Student: A small alanine on the target, an archaeal metal-dependent repressor of the DtxR family, sits where the nanobody's loops converge. What surrounds it?

The target is: MPKFILQQVESSYLLELYRAHENQHTPTTGELAKAFAVKPASAVDVLNRLSEKKLVTKIGWGKFSLTPRGHAVALRVIHNHRILETFFHKELGLETDKACIEASRIDYAIGDEVVIRLCQRLNNPSTCIHGKEVKHPRCAQK

The starting nanobody is: EVQLVESGGGLVQAGGSLRLSCVASGITFFSWSMAWYRQPPGNERDWVATIRFEIIFYADSVKGRFTVSRDNAKNTLYLQMNSLEPEDTATYYCWDSQYYIWGQGTLVTVSS

Predicted structure:
Amino acid sequence: MPKFILQQVESSYLLELYRAHENQHTPTTGELAKAFAVKPASAVDVLNRLSEKKLVTKIGWGKFSLTPRGHAVALRVIHNHRILETFFHKELGLETDKACIEASRIDYAIGDEVVIRLCQRLNNPSTCIHGKEVKHPRCAQK
Amino acid sequence: EVQLVESGGGLVQAGGSLRLSCVASGITFFSWSMAWYRQPPGNERDWVATIRFEIIFYADSVKGRFTVSRDNAKNTLYLQMNSLEPEDTATYYCWDSQYYIWGQGTLVTVSS
């Protein structure tokens, strides 16, 4: 997979689209702007940058979805996030909200080896602390 | 099952106050976003306020009169409405960005 320079804010939008898809929803740009508490123009700017990187595509008026490449990136980052928040909660004793916040600060940047070792330490959990599925795109089954 | 349930609506005189509650069940409140919207009679839903992490944003029409707060231990979002005007008459809805779900709404009527 080619390396991208993925900014934290861009990663957050990929994850929001991924989470919405898990709940059978395709957010509008207005809904994304409200979810991130930003002006609509700011959300459009991020979505345009993601589109230039071929991670999202416009699928209708005011709607974007993940491309196959965008889905693969989002799956990698959501795995990072859900493993990090589980580790922070279970091993470090952070409350669930704090664990989620701290995971969001680093999930887009953390290296694969670290996440894989954390996942193994946690016994390859099937669900995160918020009850969402943890898919394991990179974890060895052995 | 994930649900949001609003309460606290009612009839109030102009200039009065109400406090709305939105109780979540089946989810833990995330630090991402929750919001209040309102739907005046015969109109579309309008955004009122959003809380995301520690940041709260308000629509211009309610700034200085409405206050949002959240109690994560009780899975409850609040909307304190002061200095109510007849134009604030609406069904008020709670919204969650994790599941993109709405509550059933609670009616607020502000009379002259």
């Amino acid at each position: 997979m080619p390396k991208f320079i993925l900014q934290q804010v861009e990663s957050s939008y990929l994850l929001e689209l991924y989470r919405a898809h898990e709940n059978q929803h395709t957010p509008t740009t207005g809904e994304l702007a409200k979810a991130f508490a930003v002006k609509p123009a700011s959300a459009v700017d991020v979505l345009n940058r993601l589109s230039e990187k071929k991670l999202v595509t416009k699928i209708g008026w005011g709607k974007f979805s993940l491309t196959p490449r965008g889905h693969a990136v989002a799956l990698r980052v959501i795995h990072n996030h859900r493993i990090l928040e589980t580790f922070f909660h279970k091993e470090l004793g952070l409350e669930t909200d704090k664990a989620c916040i701290e995971a969001s600060r680093i999930d887009y940047a953390i290296g694969d080896e670290v996440v894989i070792r954390l996942c193994q330490r946690l016994n390859n959990p099937s669900t995160c602390i918020h009850g969402k599925e943890v898919k394991h795109p990179r974890c060895a089954q052995k | 099952e994930v649900q949001l349930v609003e309460s606290g609506g009612g009839l109030v005189q102009a200039g009065g106050s109400l406090r709305l509650s939105c109780v979540a069940s089946g989810i833990t409140f995330f630090s991402w976003s929750m919001a209040w919207y309102r739907q005046p009679p015969g109109n579309e839903r309008d955004w009122v306020a959003t809380i995301r992490f520690e940041i709260i944003f308000y629509a211009d029409s309610v700034k200085g009169r409405f206050t949002v707060s959240r109690d994560n231990a009780k899975n409850t979002l609040y909307l304190q409405m002061n200095s109510l005007e007849p134009e604030d008459t609406a069904t008020y809805y709670c919204w969650d960005s994790q599941y993109y779900i709405w509550g059933q709404g609670t009616l607020v009527t502000v009379s002259s």

Tutor: That is Ala35, numbering each chain sequentially rather than by an antibody scheme. The binder's Ser33 in CDR1 and its Trp95 and Ser97 in CDR3 rest against it. All structures and outcomes here are computed predictions, plausible but unconfirmed by measurement. Each candidate modifies the best design so far, the reference, and is compared with it.

Student: What about changing the binder's Arg52 to Tyr and Gln98 to Tyr?

Tutor: Arg52, in CDR2, hydrogen-bonds to the target's Ala35 backbone and touches Phe36, while the backbone of Gln98, in CDR3, bonds to target Asn23. The candidate ranks worse. It has no reliable pose, so the cause is unclear.

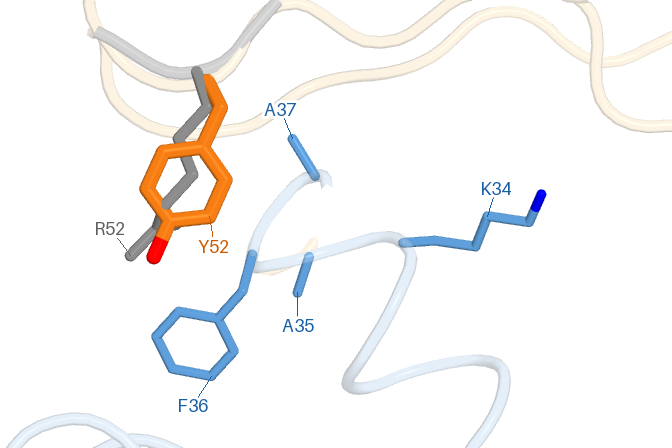
Arg52 to Tyr, with the old side chain gray, the new one orange, and target residues Lys34 through Ala37 blue. The close-ups each come from a single predicted structure, whose polar contacts are dashed; the text follows the consensus of the predictions, so the two can differ.

Student: And Phe57 to Lys with Gln98 to Tyr?

Tutor: Phe57, in CDR2, lies against target Ala37, and Gln98 has its bond to target Asn23. The pair is expected to hurt, and no dependable placement shows which change matters.

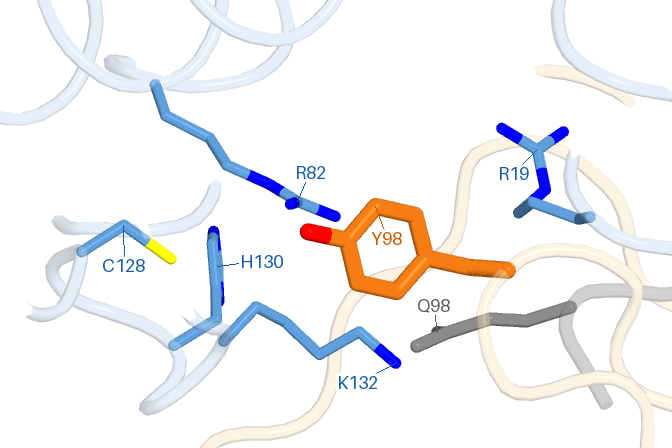
Gln98 to Tyr near target Arg19, His130 and Lys132.

Student: Suppose Ser33 to Gly accompanies Gln98 to Tyr.

Tutor: Ser33 hydrogen-bonds to the target's Ala35 backbone, and Gln98 to its Asn23. This ranks worse, with an uncertain pose. Glycine removes the hydroxyl and might loosen CDR1.

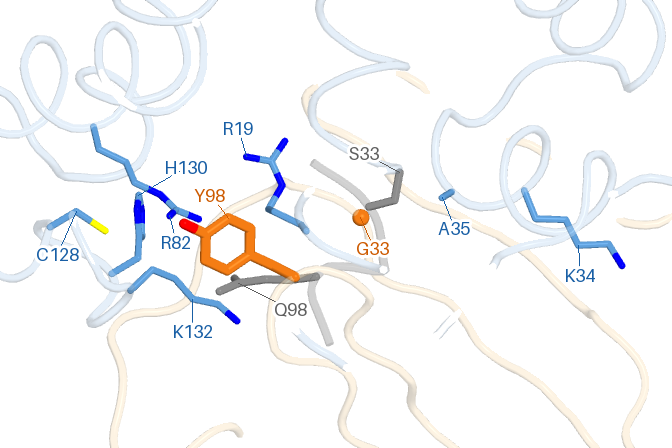
Ser33 to Gly and Gln98 to Tyr, with target Ala35, Arg19 and His130.

Student: How about Ser31 to Ala and Ile56 to Thr?

Tutor: Ser31, in CDR1, grazes target Ile101, and Ile56, in CDR2, has no lasting contact. The candidate ranks better and becomes the reference. Neither new residue steadily touches the target. Elsewhere, binder Thr50 meets target Ala37 and binder Trp95 replaces Trp47 against target Lys34, while some CDR3 packing is lost. The benefit may be indirect, as the contacts don't explain it.

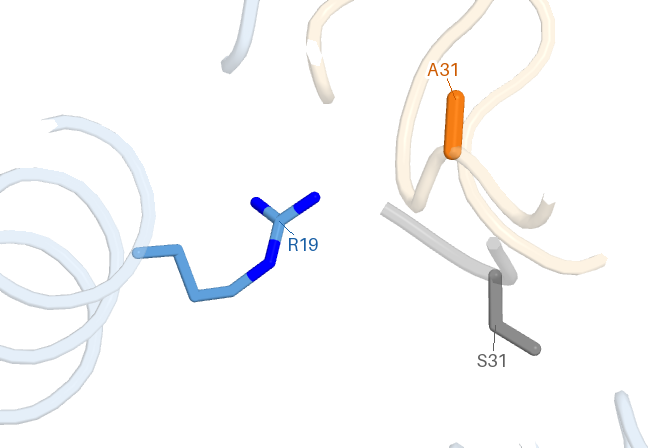
Ser31 to Ala, shown with target Arg19.

Student: On that background, what do Phe57 to Lys and Gln98 to Tyr do?

Tutor: The old residues still meet target Ala37 and Asn23, respectively. The pair ranks far worse, leaving no trustworthy pose to interpret.

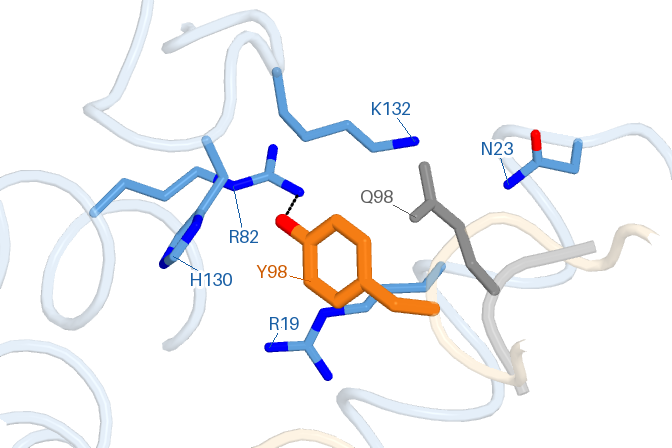
Gln98 to Tyr among target Arg19, Asn23 and His130.

Student: What of Phe29 to Ser with Gln98 to Tyr?

Tutor: Phe29, in CDR1, has no stable target contact, while Gln98 bonds to target Asn23. These changes are expected to hurt greatly, and the binder cannot be placed reliably. Tyrosine could make the same backbone bond, so any trouble there may come from its bulk.

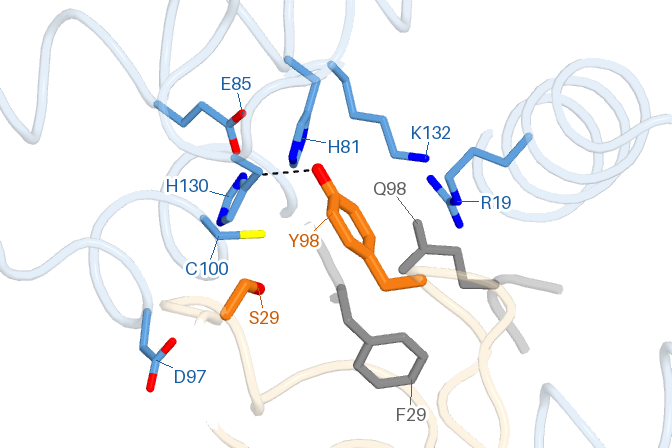
Phe29 to Ser and Gln98 to Tyr, with target Arg19, Asp97 and His130.

Student: And Phe57 to Val with Tyr100 to Asn?

Tutor: Phe57 touches target Ala37. Tyr100, in CDR3, hydrogen-bonds to target Glu16 and nestles against His25, Pro27 and Glu31. The candidate ranks far worse and has no convincing pose. Both replacements are smaller, so lost packing is a plausible cause.

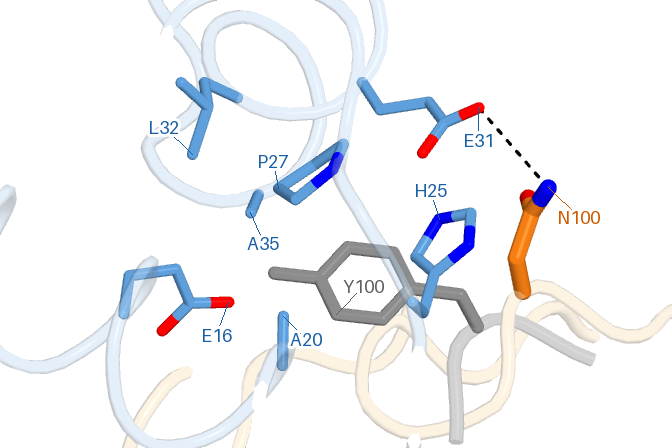
Tyr100 to Asn beside target Glu16, His25, Pro27 and Glu31.

Student: What if Phe29 to Ser, Trp32 to Tyr and Gln98 to Tyr come together?

Tutor: Phe29 has no steady partner, Trp32 in CDR1 leans on target Arg19 and His81, and Gln98 bonds to target Asn23. The combination is expected to hurt. The pose shifts, with Tyr32 bonding to target His81, Tyr98 meeting target Arg19 and His130, and Ser29 only brushing the surface. Binder Phe30 loses target His130, and binder Tyr37 and Trp95 lose target Lys34, which may outweigh the gains.

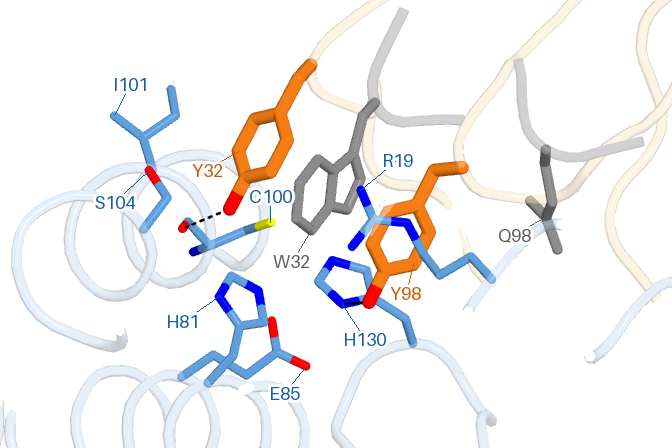
Trp32 to Tyr and Gln98 to Tyr, with target Arg19, His81 and His130.

Student: How do Phe30 to Ser and Tyr100 to Val fare?

Tutor: Phe30, in CDR1, covers target Cys100 and His130, while binder Tyr100 spans target Glu16 and the Pro27 patch. The result ranks far worse, without a credible pose. Serine and valine probably cannot fill the space those rings occupy.

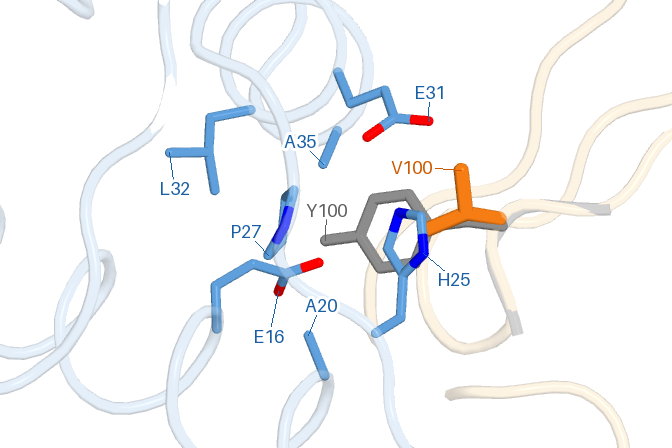
Tyr100 to Val facing target Glu16, His25 and Pro27.

Student: Consider Trp32 to Thr, Glu54 to Asp and Tyr100 to Leu.

Tutor: Trp32 touches target Arg19 and His81, Glu54 in CDR2 skims target Asp97 and Lys98, and Tyr100 bonds to target Glu16. Together the changes are expected to help, and all carry forward. Thr32 keeps the Arg19 contact and bonds to Glu16, Leu100 retains the packing against target His25, Pro27 and Glu31, and Asp54 stays peripheral. Binder Arg52 loses its bond to target Ala35. Perhaps threonine takes over the tyrosine's polar role while leucine supplies its bulk, though no change is isolated.

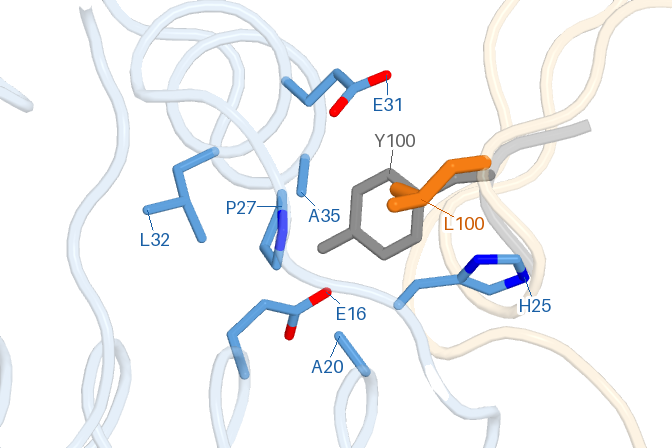
Tyr100 to Leu with target Glu16, His25, Pro27 and Glu31.

Student: What happens with Phe29 to Ser and Ile55 to Arg?

Tutor: Phe29 now touches target His130 and Lys132, and Ile55, in CDR2, touches target Ile101. The ranking is essentially unchanged, so the reference stays. Ser29 still reaches His130 and Arg55 still meets Ile101, suggesting some tolerance at these positions.

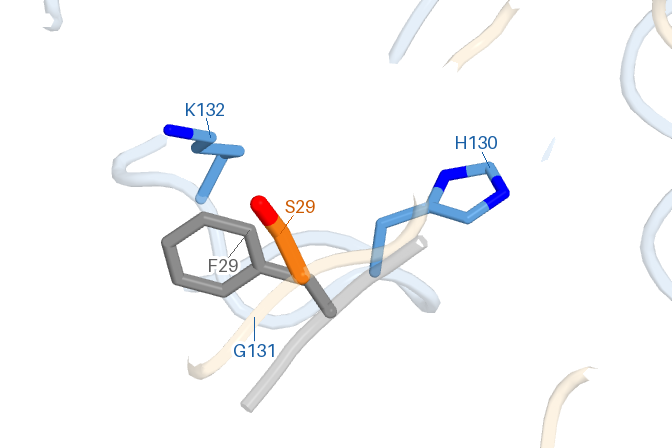
Phe29 to Ser beside target His130, Gly131 and Lys132.

Student: And Trp95 to Gln with Tyr99 to Lys?

Tutor: In CDR3, Trp95 lies across target Glu31, Lys34 and Ala35, while Tyr99 touches target Asn23 and bonds through its backbone to target His25. This is expected to hurt badly, and no reliable pose emerges. Flexible polar chains may be poor substitutes for broad rings against these helices.

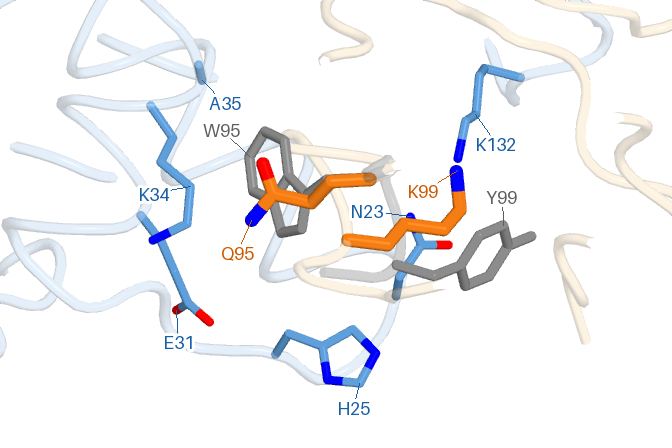
Trp95 to Gln and Tyr99 to Lys, with target Asn23, Lys34 and Ala35.

Student: What about Phe57 to Lys with Leu100 to Tyr?

Tutor: Phe57 rests on target Ala37, and Leu100 on the target's Pro27 patch. This candidate ranks better and is the new reference. Lys57 still touches Ala37 and adds hydrogen bonds to the target backbone at Phe36 and Ala37. Tyr100 keeps the packing and regains its bond to target Glu16. Some other contacts go, including binder Arg70's salt bridge to target Asp97. Both new side chains pair a carbon-rich body with a hydrogen-bonding tip, which may explain the gain.

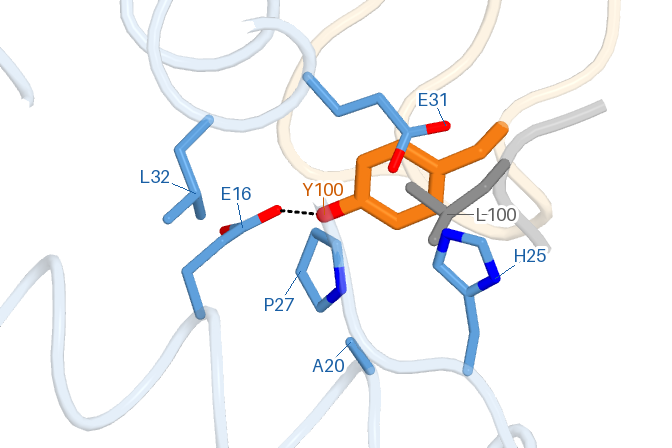
Leu100 to Tyr near target Glu16, His25, Pro27 and Glu31.

Student: From there, how do Phe30 to Ser and Gln98 to Tyr compare?

Tutor: Phe30 sits on target Cys100 and His130, and Gln98 bonds to target Asn23. The pair ranks far worse, with the pose unresolved. Losing the nonpolar cover over Cys100 could contribute.

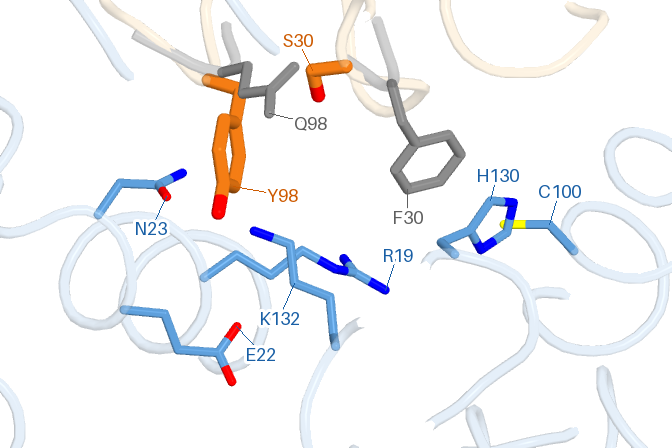
Phe30 to Ser and Gln98 to Tyr, with target Asn23, Cys100 and His130.

Student: What follows from Phe30 to Gly, Thr50 to Trp and Arg52 to Leu?

Tutor: Phe30 has those same partners. In CDR2, Thr50 touches target Ala37, while Arg52 touches target Phe36 and forms a salt bridge with target Glu16. The set is expected to hurt considerably. Trp50 bonds to the target backbone at Lys34 and Ala35, but Gly30 scarcely reaches target His130, Leu52 has no stable contact, and binder Thr32 loses Glu16 and Arg19. The new bonds apparently cannot repay the lost packing and charge pairing.

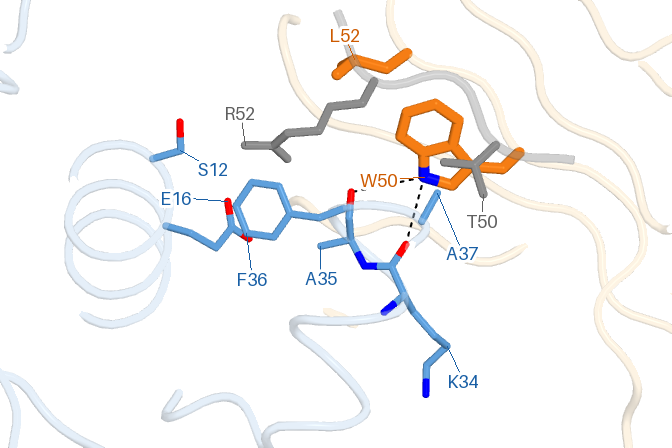
Thr50 to Trp and Arg52 to Leu, with target Glu16 and Lys34 through Ala37.

Student: How does this reference respond to Phe29 to Ser and Gln98 to Tyr?

Tutor: Here Phe29 has no persistent contact, and Gln98 keeps its bond to target Asn23. The candidate ranks far worse and lacks a dependable pose. Since Ser29 is tolerated alongside Arg55, suspicion falls on Tyr98, although the backgrounds differ.

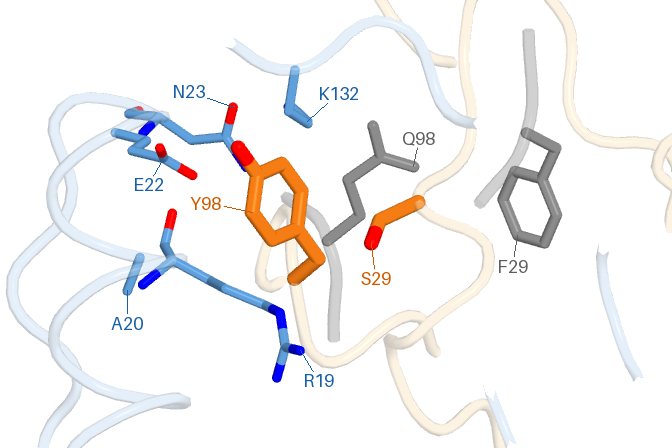
Phe29 to Ser and Gln98 to Tyr, with target Arg19, Asn23 and Lys132.

Student: And Phe30 to Ser, Ser33 to Gly and Gln98 to Tyr?

Tutor: On the target, Cys100 and His130 meet the phenylalanine, Ala35 the serine, and Asn23 the glutamine's backbone. The changes are expected to hurt severely, and no clear placement remains, perhaps because several footholds are disturbed at once.

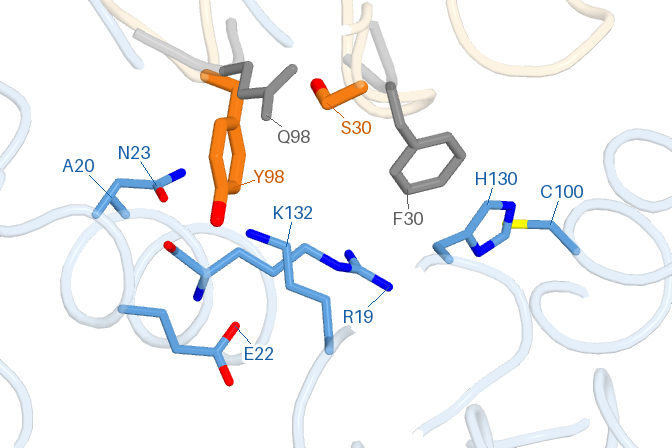
Phe30 to Ser and Gln98 to Tyr amid target Arg19, Asn23, Cys100 and His130.

Student: Which design comes out best overall?

Tutor: The one carrying Ser31 to Ala, Trp32 to Thr, Glu54 to Asp, Ile56 to Thr and Phe57 to Lys, with Tyr100 restored. It ranks far better than the start, and its predicted interface is moderately confident.

Its sequence is: EVQLVESGGGLVQAGGSLRLSCVASGITFFATSMAWYRQPPGNERDWVATIRFDITKYADSVKGRFTVSRDNAKNTLYLQMNSLEPEDTATYYCWDSQYYIWGQGTLVTVSS

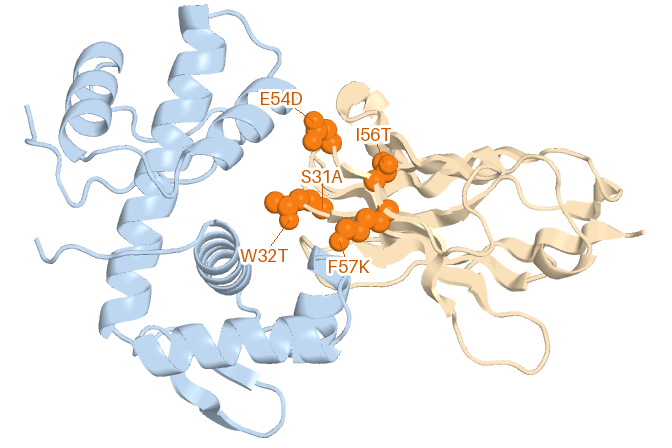
The whole final complex, with the target pale blue, the binder pale orange, and side chains that differ from the start as orange spheres.

Student: So what does this target want from a binder?

Tutor: The predictions favor polar partners around target Glu16: a small hydroxyl at binder position 32, arginine at 52 and tyrosine at 100. Position 100 also seems to need enough bulk for the target's Pro27 patch, which leucine can supply too. Along the target's Lys34 to Ala37 stretch, they favor hydrogen bonds to the backbone from binder Ser33 and Lys57, with the broad ring of Trp95 alongside. Binder Phe30 and Phe53 provide aromatic cover around target Cys100, while binder Gln98 and Tyr99 hold target Asn23.

On the binder, the predictions argue against tyrosine at 98, serine or glycine at 30, asparagine or valine at 100, and giving up Ser33, Arg52 or the rings at 95 and 99. Those changes always come with others, so the blame on each remains an inference.